Nanobody variants against a DUF721 protein

The target is a DUF721 domain-containing protein from Bacteroidota.

Target sequence: MRRNKTITLGEALSDLIREYRLGPGLKEATVIGIWESIAGKVITARTKKTYLKDGVLHIYLTSSVVRNELMMLRESLKAQINSRAGEEVIREIMLH

Starting nanobody, numbered sequentially along the chain: QVQLQESGGGLVQAGGSLRLSCAASGRTDDVYKMGWFRQAPGTEREFVAAIYVDLGISYYADSVKGRFTISIDKAKNTVYLQMNSLKPEDTAVYYCAARVLTASGGAKEYWGQGTQVTVSS

Backbone model:
């Protein structure tokens, strides 16, 4: 298994191979996809934009009710996202 | 706009179990949270349990934690309250509630007519 920034597309799924195949933009899309799957239609319909930067998932909501509800759930949501991803893809959720 | 119909109430001895159901109908697309409240005669309505419809996260009043479980069947738009180890102080009318997001970014609450639960000692 190679570790020195050389990308290898091996046949077995491993953390190093998965991590190298998930470039910044693809990792962001994967994290956003997981978030939207967890959040469901009602919350997603009230989301203005979402992006991942420096391990922080930023979520802009059009409803103060939804934002306040999600504020109380941040740790649970972080755990669920990282669990579904199979690794720590976010360290924090920021709601706006 | 949202109609809620509770069922499953009744008379049970202390230590027994009941399962309440609440079927939601009408314009349910923007229901984001459903839950149960209860009211005994001469008291204010009190929170029992709630569940976020899509997230599946639930939370409970301290007085029922460990004894009651809320769950949801999204395909049937139905929320359930499994009540175990019932006590006489659980005697109340149990109301289903649903919270619906409005277009303006606020929320509106809808209530069922209630179902009686009586726990005898």
């Amino acid at each position: 298994m190679r570790r020195n920034k050389t990308i290898t597309l091996g046949e077995a799924l491993s953390d190093l191979i998965r991590e190298y195949r998930l470039g910044p933009g693809l990792k962001e899309a994967t994290v956003i996809g997981i978030w939207e799957s967890i959040a469901g239609k009602v919350i997603t319909a009230r989301t203005k934009k979402t992006y991942l930067k420096d391990g922080v998932l930023h979520i802009y909501l059009t409803s103060s009710v939804v934002r306040n509800e999600l504020m109380m759930l941040r740790e649970s949501l972080k755990a669920q996202i990282n669990s579904r991803a199979g690794e720590e893809v976010i360290r924090e959720i920021m709601l706006h | 706009q949202v109609q809620l119909q509770e069922s499953g109430g009744g008379l049970v001895q202390a230590g027994g179990s009941l399962r309440l159901s609440c079927a939601a109908s009408g314009r349910t697309d923007d229901v984001y949270k459903m839950g149960w409240f209860r009211q005994a005669p001469g008291t204010e309505r009190e929170f029992v349990a709630a569940i976020y419809v899509d997230l599946g996260i639930s939370y409970y009043a301290d007085s029922v934690k460990g004894r009651f479980t809320i769950s949801i069947d999204k395909a049937k738009n139905t929320v359930y309250l499994q009540m175990n180890s019932l006590k006489p102080e659980d005697t109340a009318v149990y109301y289903c509630a649903a919270r619906v997001l409005t277009a303006s970014g606020g929320a509106k609450e809808y209530w069922g007519q209630g179902t009686q639960v009586t726990v005898s000692s």

All structures and binding changes here come from computer prediction, not from laboratory measurement.

Q: What does I57->V, in the nanobody's CDR2, do to the starting design?

A: Predicted binding is weaker, so the start remains the incumbent, the best design so far. I57 rests against L73 on a target helix, whereas valine only grazes the target's L73, S76 and Q80. One carbon shorter, it probably lacks the reach to pack well.

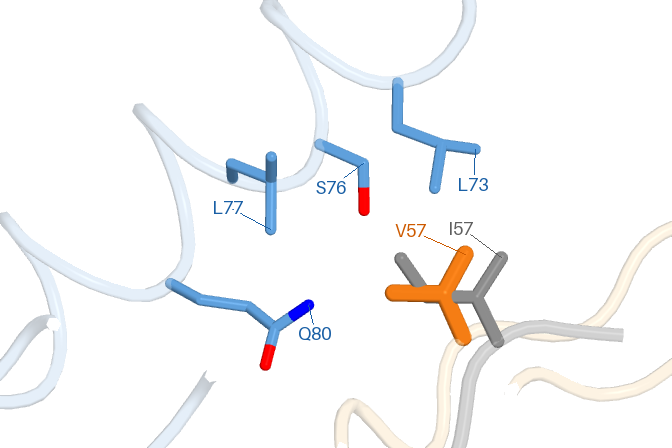
I57->V near target L73, S76, L77 and Q80, with the old side chain gray, the new one orange and the target's residues blue. Each close-up shows one of several predicted models, with close polar atoms joined by dashes; the text counts only contacts that most of the models share.

Q: How does L101->E in CDR3 fare?

A: Predicted affinity decreases sharply, and the change is dropped. L101 nestles among the target's V42, R46, V65 and V66, but with glutamate the complex cannot be modelled reliably. Burying a charge among valines likely costs more than pairing with R46 could repay.

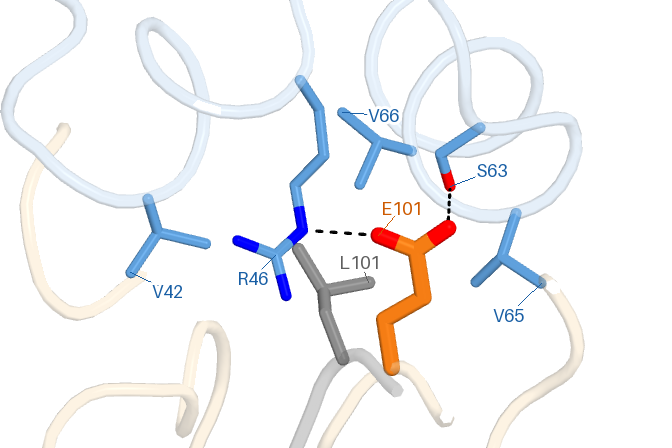
L101->E with target V42, R46, S63, V65 and V66.

Q: What about G105->D, also in CDR3?

A: It is expected to enhance affinity, and this variant becomes the incumbent. Glycine offered only a backbone hydrogen bond to target S63. Aspartate lies against the target's S63 and S64, where a loop enters a helix, and hydrogen-bonds to both the side chain and the backbone of S64. A short carboxylate plausibly suits these closely spaced donors.

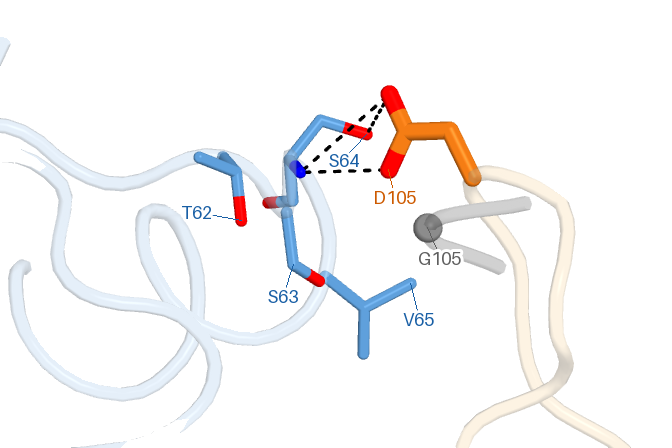
G105->D with target T62, S63, S64 and V65.

Q: With D105 in place, what follows from Y32->L in CDR1?

A: Predicted binding is stronger, and L32 joins the incumbent. Tyrosine touched target V65 and E69 and hydrogen-bonded to the latter. Leucine gives up that bond and sits against target I43 and E69. Meanwhile the binder's R99 gains a salt bridge to E69, and its K33, already paired with that glutamate, now packs against it too. Removing the ring may give these basic side chains better access.

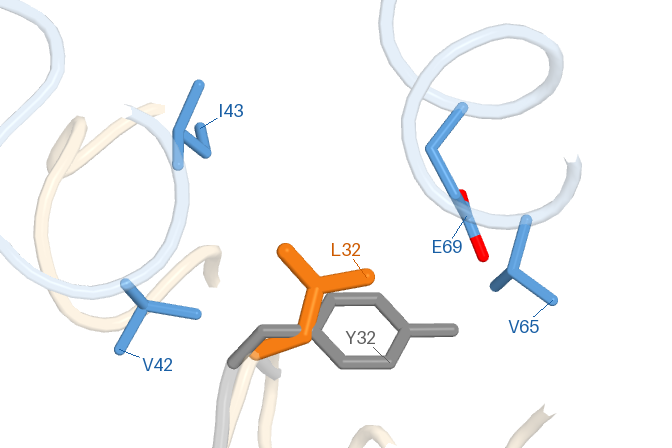
Y32->L with target V42, I43, V65 and E69.

Q: Suppose D30->G and L32->V in CDR1 are combined with L55->W in CDR2?

A: The variant is strongly disfavored by the calculation and is discarded. In the incumbent, D30 forms a salt bridge with target R46, L32 contacts target I43 and E69, and L55 fits against target I38, A39 and I43. The variant has no trustworthy binding arrangement. Lost charge, shorter reach or an oversized ring could each contribute.

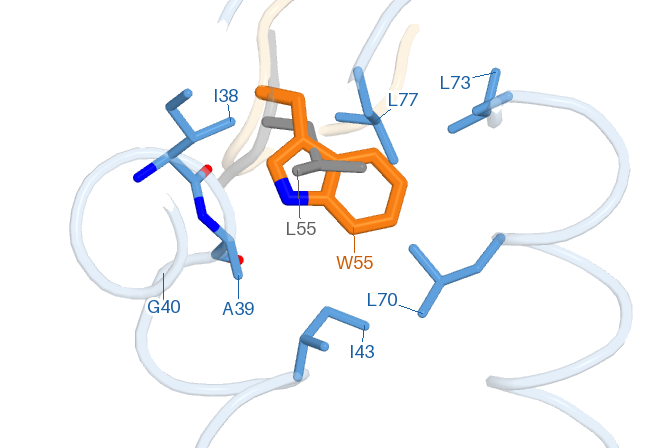
L55->W with target I38, A39, G40, I43, L70, L73 and L77.

Q: What happens with L55->K alone?

A: Predicted binding is much weaker, so leucine stays. Again the model finds no convincing complex. The target's I38, A39 and I43 are nonpolar and offer nothing to compensate lysine's charge, which suggests that this patch needs a hydrophobic partner.

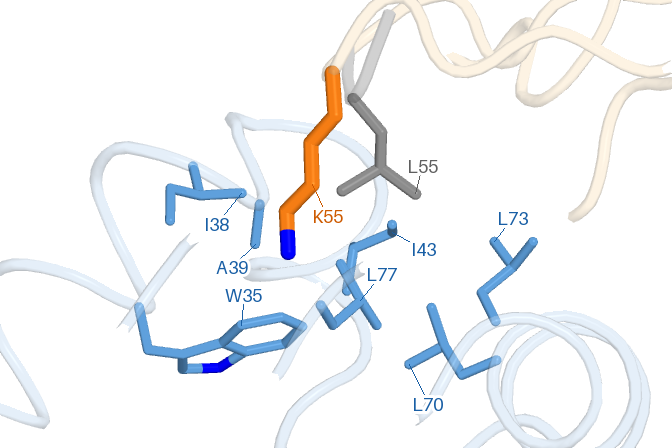
L55->K, laid onto the earlier design's pose, with target W35, I38, A39, I43, L70, L73 and L77.

Q: How does D30->N compare with the incumbent?

A: Predicted affinity is about the same, and D30 is kept. The salt bridge to target R46 becomes a hydrogen bond. Asparagine has aspartate's shape and can still accept a bond from arginine, so a full charge appears unnecessary.

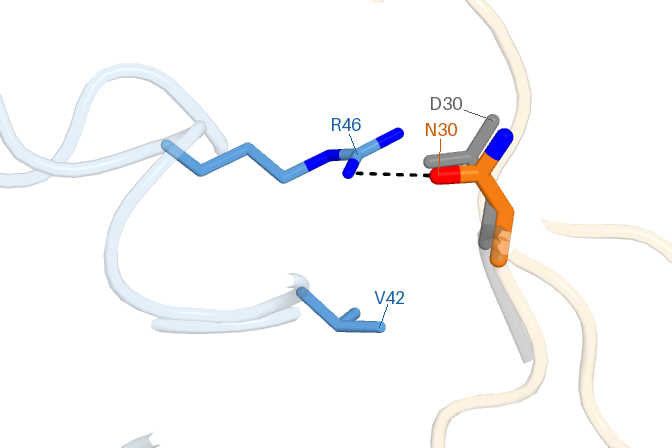
D30->N with target V42 and R46.

Q: And I57->M?

A: The calculation is essentially indifferent, so the incumbent stands. I57 now contacts target L73 and L77; methionine keeps both and adds S76. Given the valine result, sufficient reach seems to matter here, while further length earns nothing.

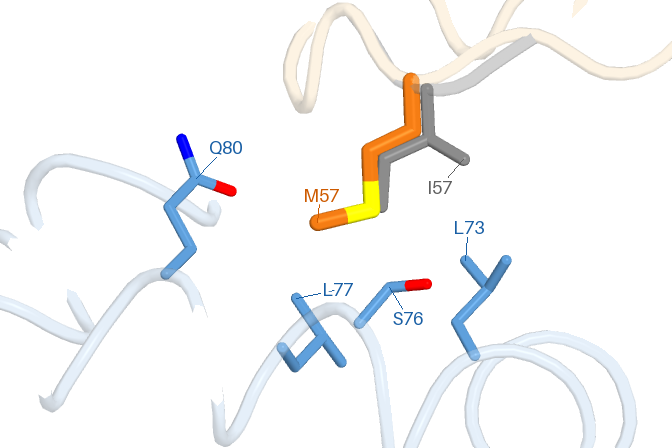
I57->M with target L73, S76, L77 and Q80.

Q: What is the effect of Y52->L in CDR2?

A: It is expected to reduce affinity and is not adopted. Tyrosine lies against target E69 and L73 and hydrogen-bonds to E69, while leucine retains only the L73 contact. The loss of the hydroxyl, the ring's broad surface, or both may be responsible.

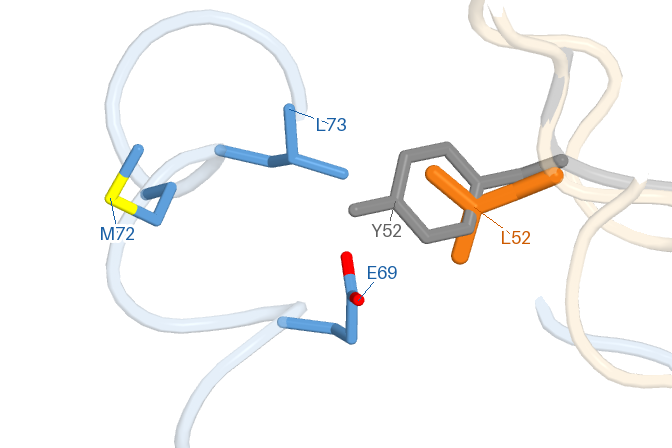
Y52->L with target E69, M72 and L73.

Q: How does the design respond to D29->R in CDR1?

A: Predicted binding is virtually unchanged, and the incumbent is retained. Either side chain merely brushes target V42. Reversing the charge probably matters little because the position lies at the fringe of the interface.

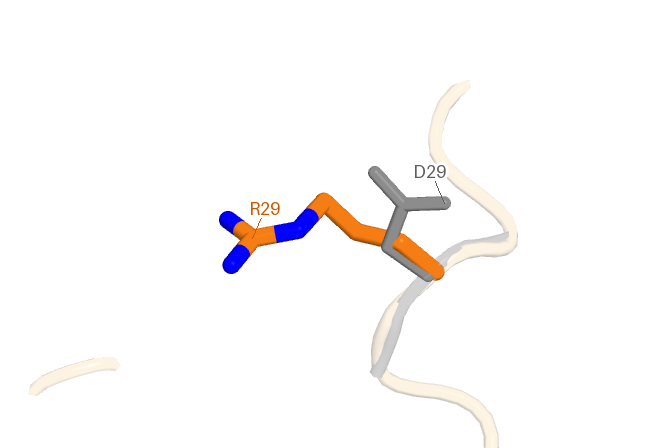
D29->R, with no target residue close enough to be drawn.

Q: What comes of making Y52->F, I57->L and D105->E together?

A: Predicted affinity decreases greatly, and none is kept. F52 still packs against target E69 and L73 but has no hydroxyl to bond with. L57 trades target L73 for S76 while keeping L77. The longer E105 touches target T62 and loses the hydrogen bonds to S64. The binder's D54 gains contact with target V42. The missing hydrogen bonds are a plausible cause, though no single change can be blamed.

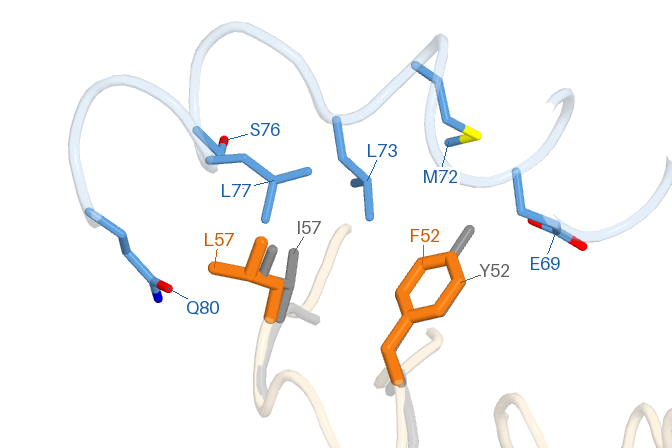
I57->L and Y52->F with target E69, M72, L73, S76, L77 and Q80.

Q: What if K33->N in CDR1 accompanies Y52->F and L55->I?

A: Predicted binding is far weaker, and the incumbent stays. No dependable model of the complex emerges. Asparagine cannot reproduce K33's salt bridge to target E69, nor phenylalanine Y52's hydrogen bond to it, while isoleucine reshapes the side chain facing target I38, A39 and I43. Depriving E69 of both partners may be the problem, but the effects are not separated.

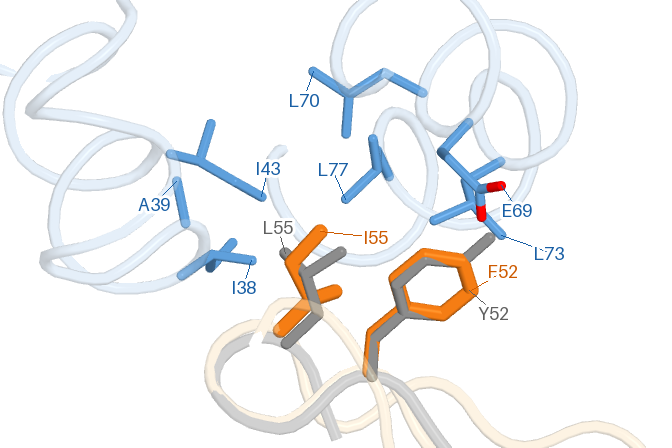
L55->I and Y52->F with target I38, A39, I43, E69, L70, L73 and L77.

Q: Where does G106->T in CDR3 leave the design?

A: Predicted affinity holds roughly level, so glycine remains. Both residues only skim target V65. The binder's D105 gains a hydrogen bond to target S63, while its K33 loses packing against target E69. These shifts may cancel or simply be minor.

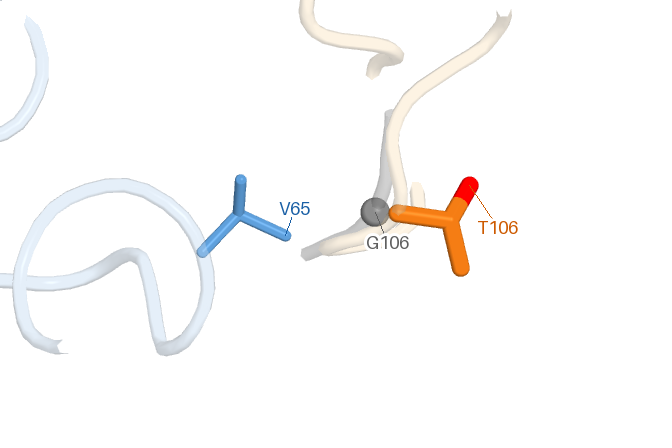
G106->T with target V65.

Q: What does D30->I do?

A: It is disfavored by the calculation and set aside. The salt bridge to target R46 disappears, and isoleucine finds no lasting contact in its place. Since asparagine was tolerated, the position seems to need a polar group that can engage the arginine.

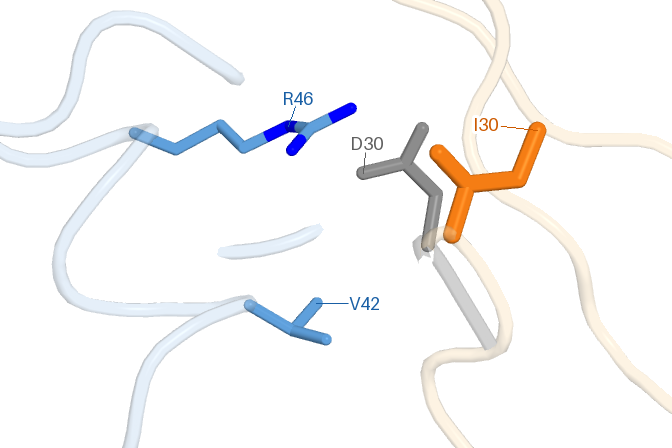
D30->I with target V42 and R46.

Q: How do D29->E, L55->M and the CDR3 change E109->D perform together?

A: Predicted affinity increases, and all three enter the new incumbent. M55 keeps leucine's contacts with target I38, A39 and I43 and extends to L70. Position 29 still only brushes target V42, and position 109 has no persistent contact before or after. The flexible methionine reaching further into the nonpolar patch is a reasonable explanation, but it was not tested alone.

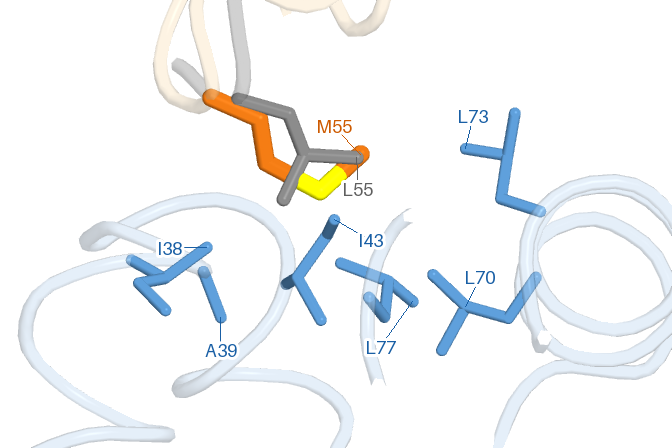
L55->M with target I38, A39, I43, L70, L73 and L77.

Q: From there, what about E29->R with R99->P and T102->I in CDR3?

A: Predicted binding is weaker, so the variant is dropped. Position 29 stays marginal, proline removes R99's salt bridge to target E69, and I102 loses threonine's faint touch on target R46. The binder's I57 also parts from target L77 and Q80, and its L101 from V42. Arginine at 29 was neutral earlier, so suspicion falls on the CDR3 changes, perhaps through the lost bridge or a distorted loop.

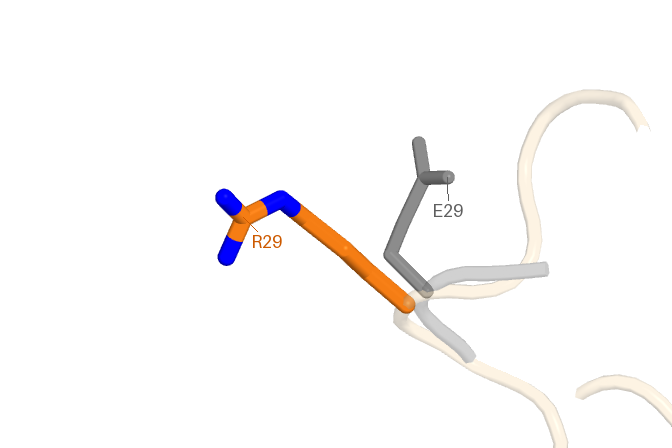
E29->R, with no target residue near enough to be shown.

Q: What is the result of M55->I?

A: Predicted affinity is little changed, and methionine stays. Isoleucine keeps target A39 and I43, loses I38 and L70, and picks up L77. The patch apparently accepts different medium-sized hydrophobic shapes, so reaching L70 is not essential. This also makes isoleucine a less likely culprit in the earlier variant with K33->N and Y52->F.

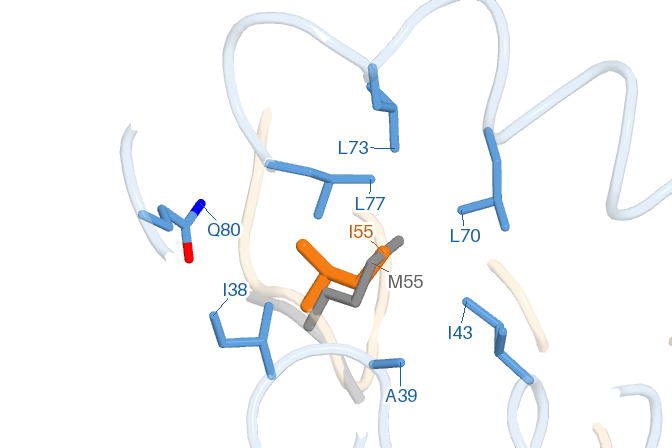
M55->I with target I38, A39, I43, L70, L73, L77 and Q80.

The best design overall carries G105->D, Y32->L, D29->E, L55->M and E109->D. Its predicted binding is much stronger than the start's, and its interface is modelled with confidence.

Final sequence: QVQLQESGGGLVQAGGSLRLSCAASGRTEDVLKMGWFRQAPGTEREFVAAIYVDMGISYYADSVKGRFTISIDKAKNTVYLQMNSLKPEDTAVYYCAARVLTASDGAKDYWGQGTQVTVSS

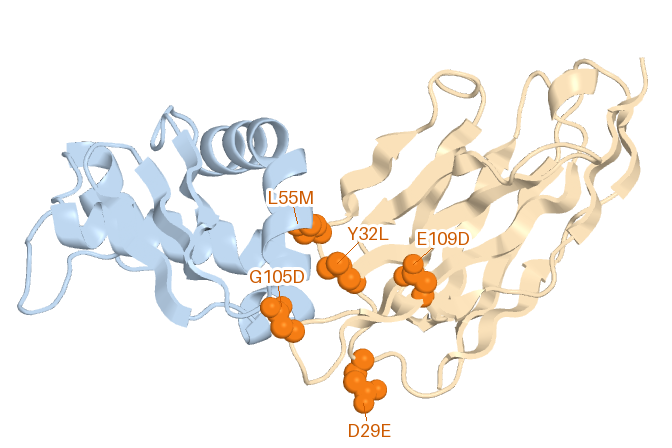
The whole final complex, with the target pale blue, the binder pale orange and the side chains that differ from the start as orange spheres.

For this target, the predictions favor nonpolar side chains against its hydrophobic helix surfaces: leucine at binder position 101 among V42, V65 and V66, leucine at 32 against I43, methionine or isoleucine at 55 beside A39 and I43, and isoleucine or methionine at 57 along L73 and L77.

They also favor matched polar partners. Target E69 is held by the binder's K33, R99 and Y52, target S64 by aspartate at 105, and target R46 by aspartate or asparagine at 30. The binder's D54 hydrogen-bonds to the backbone of target K41 and V42, though it was never varied. Binder positions 29 and 106 appear tolerant.

The calculations argue most strongly against glutamate at 101 and lysine at 55, both charges in nonpolar surroundings. They also disfavor valine at 57, leucine at 52, isoleucine at 30, and combinations that strip away the polar bonds to target E69 or S64.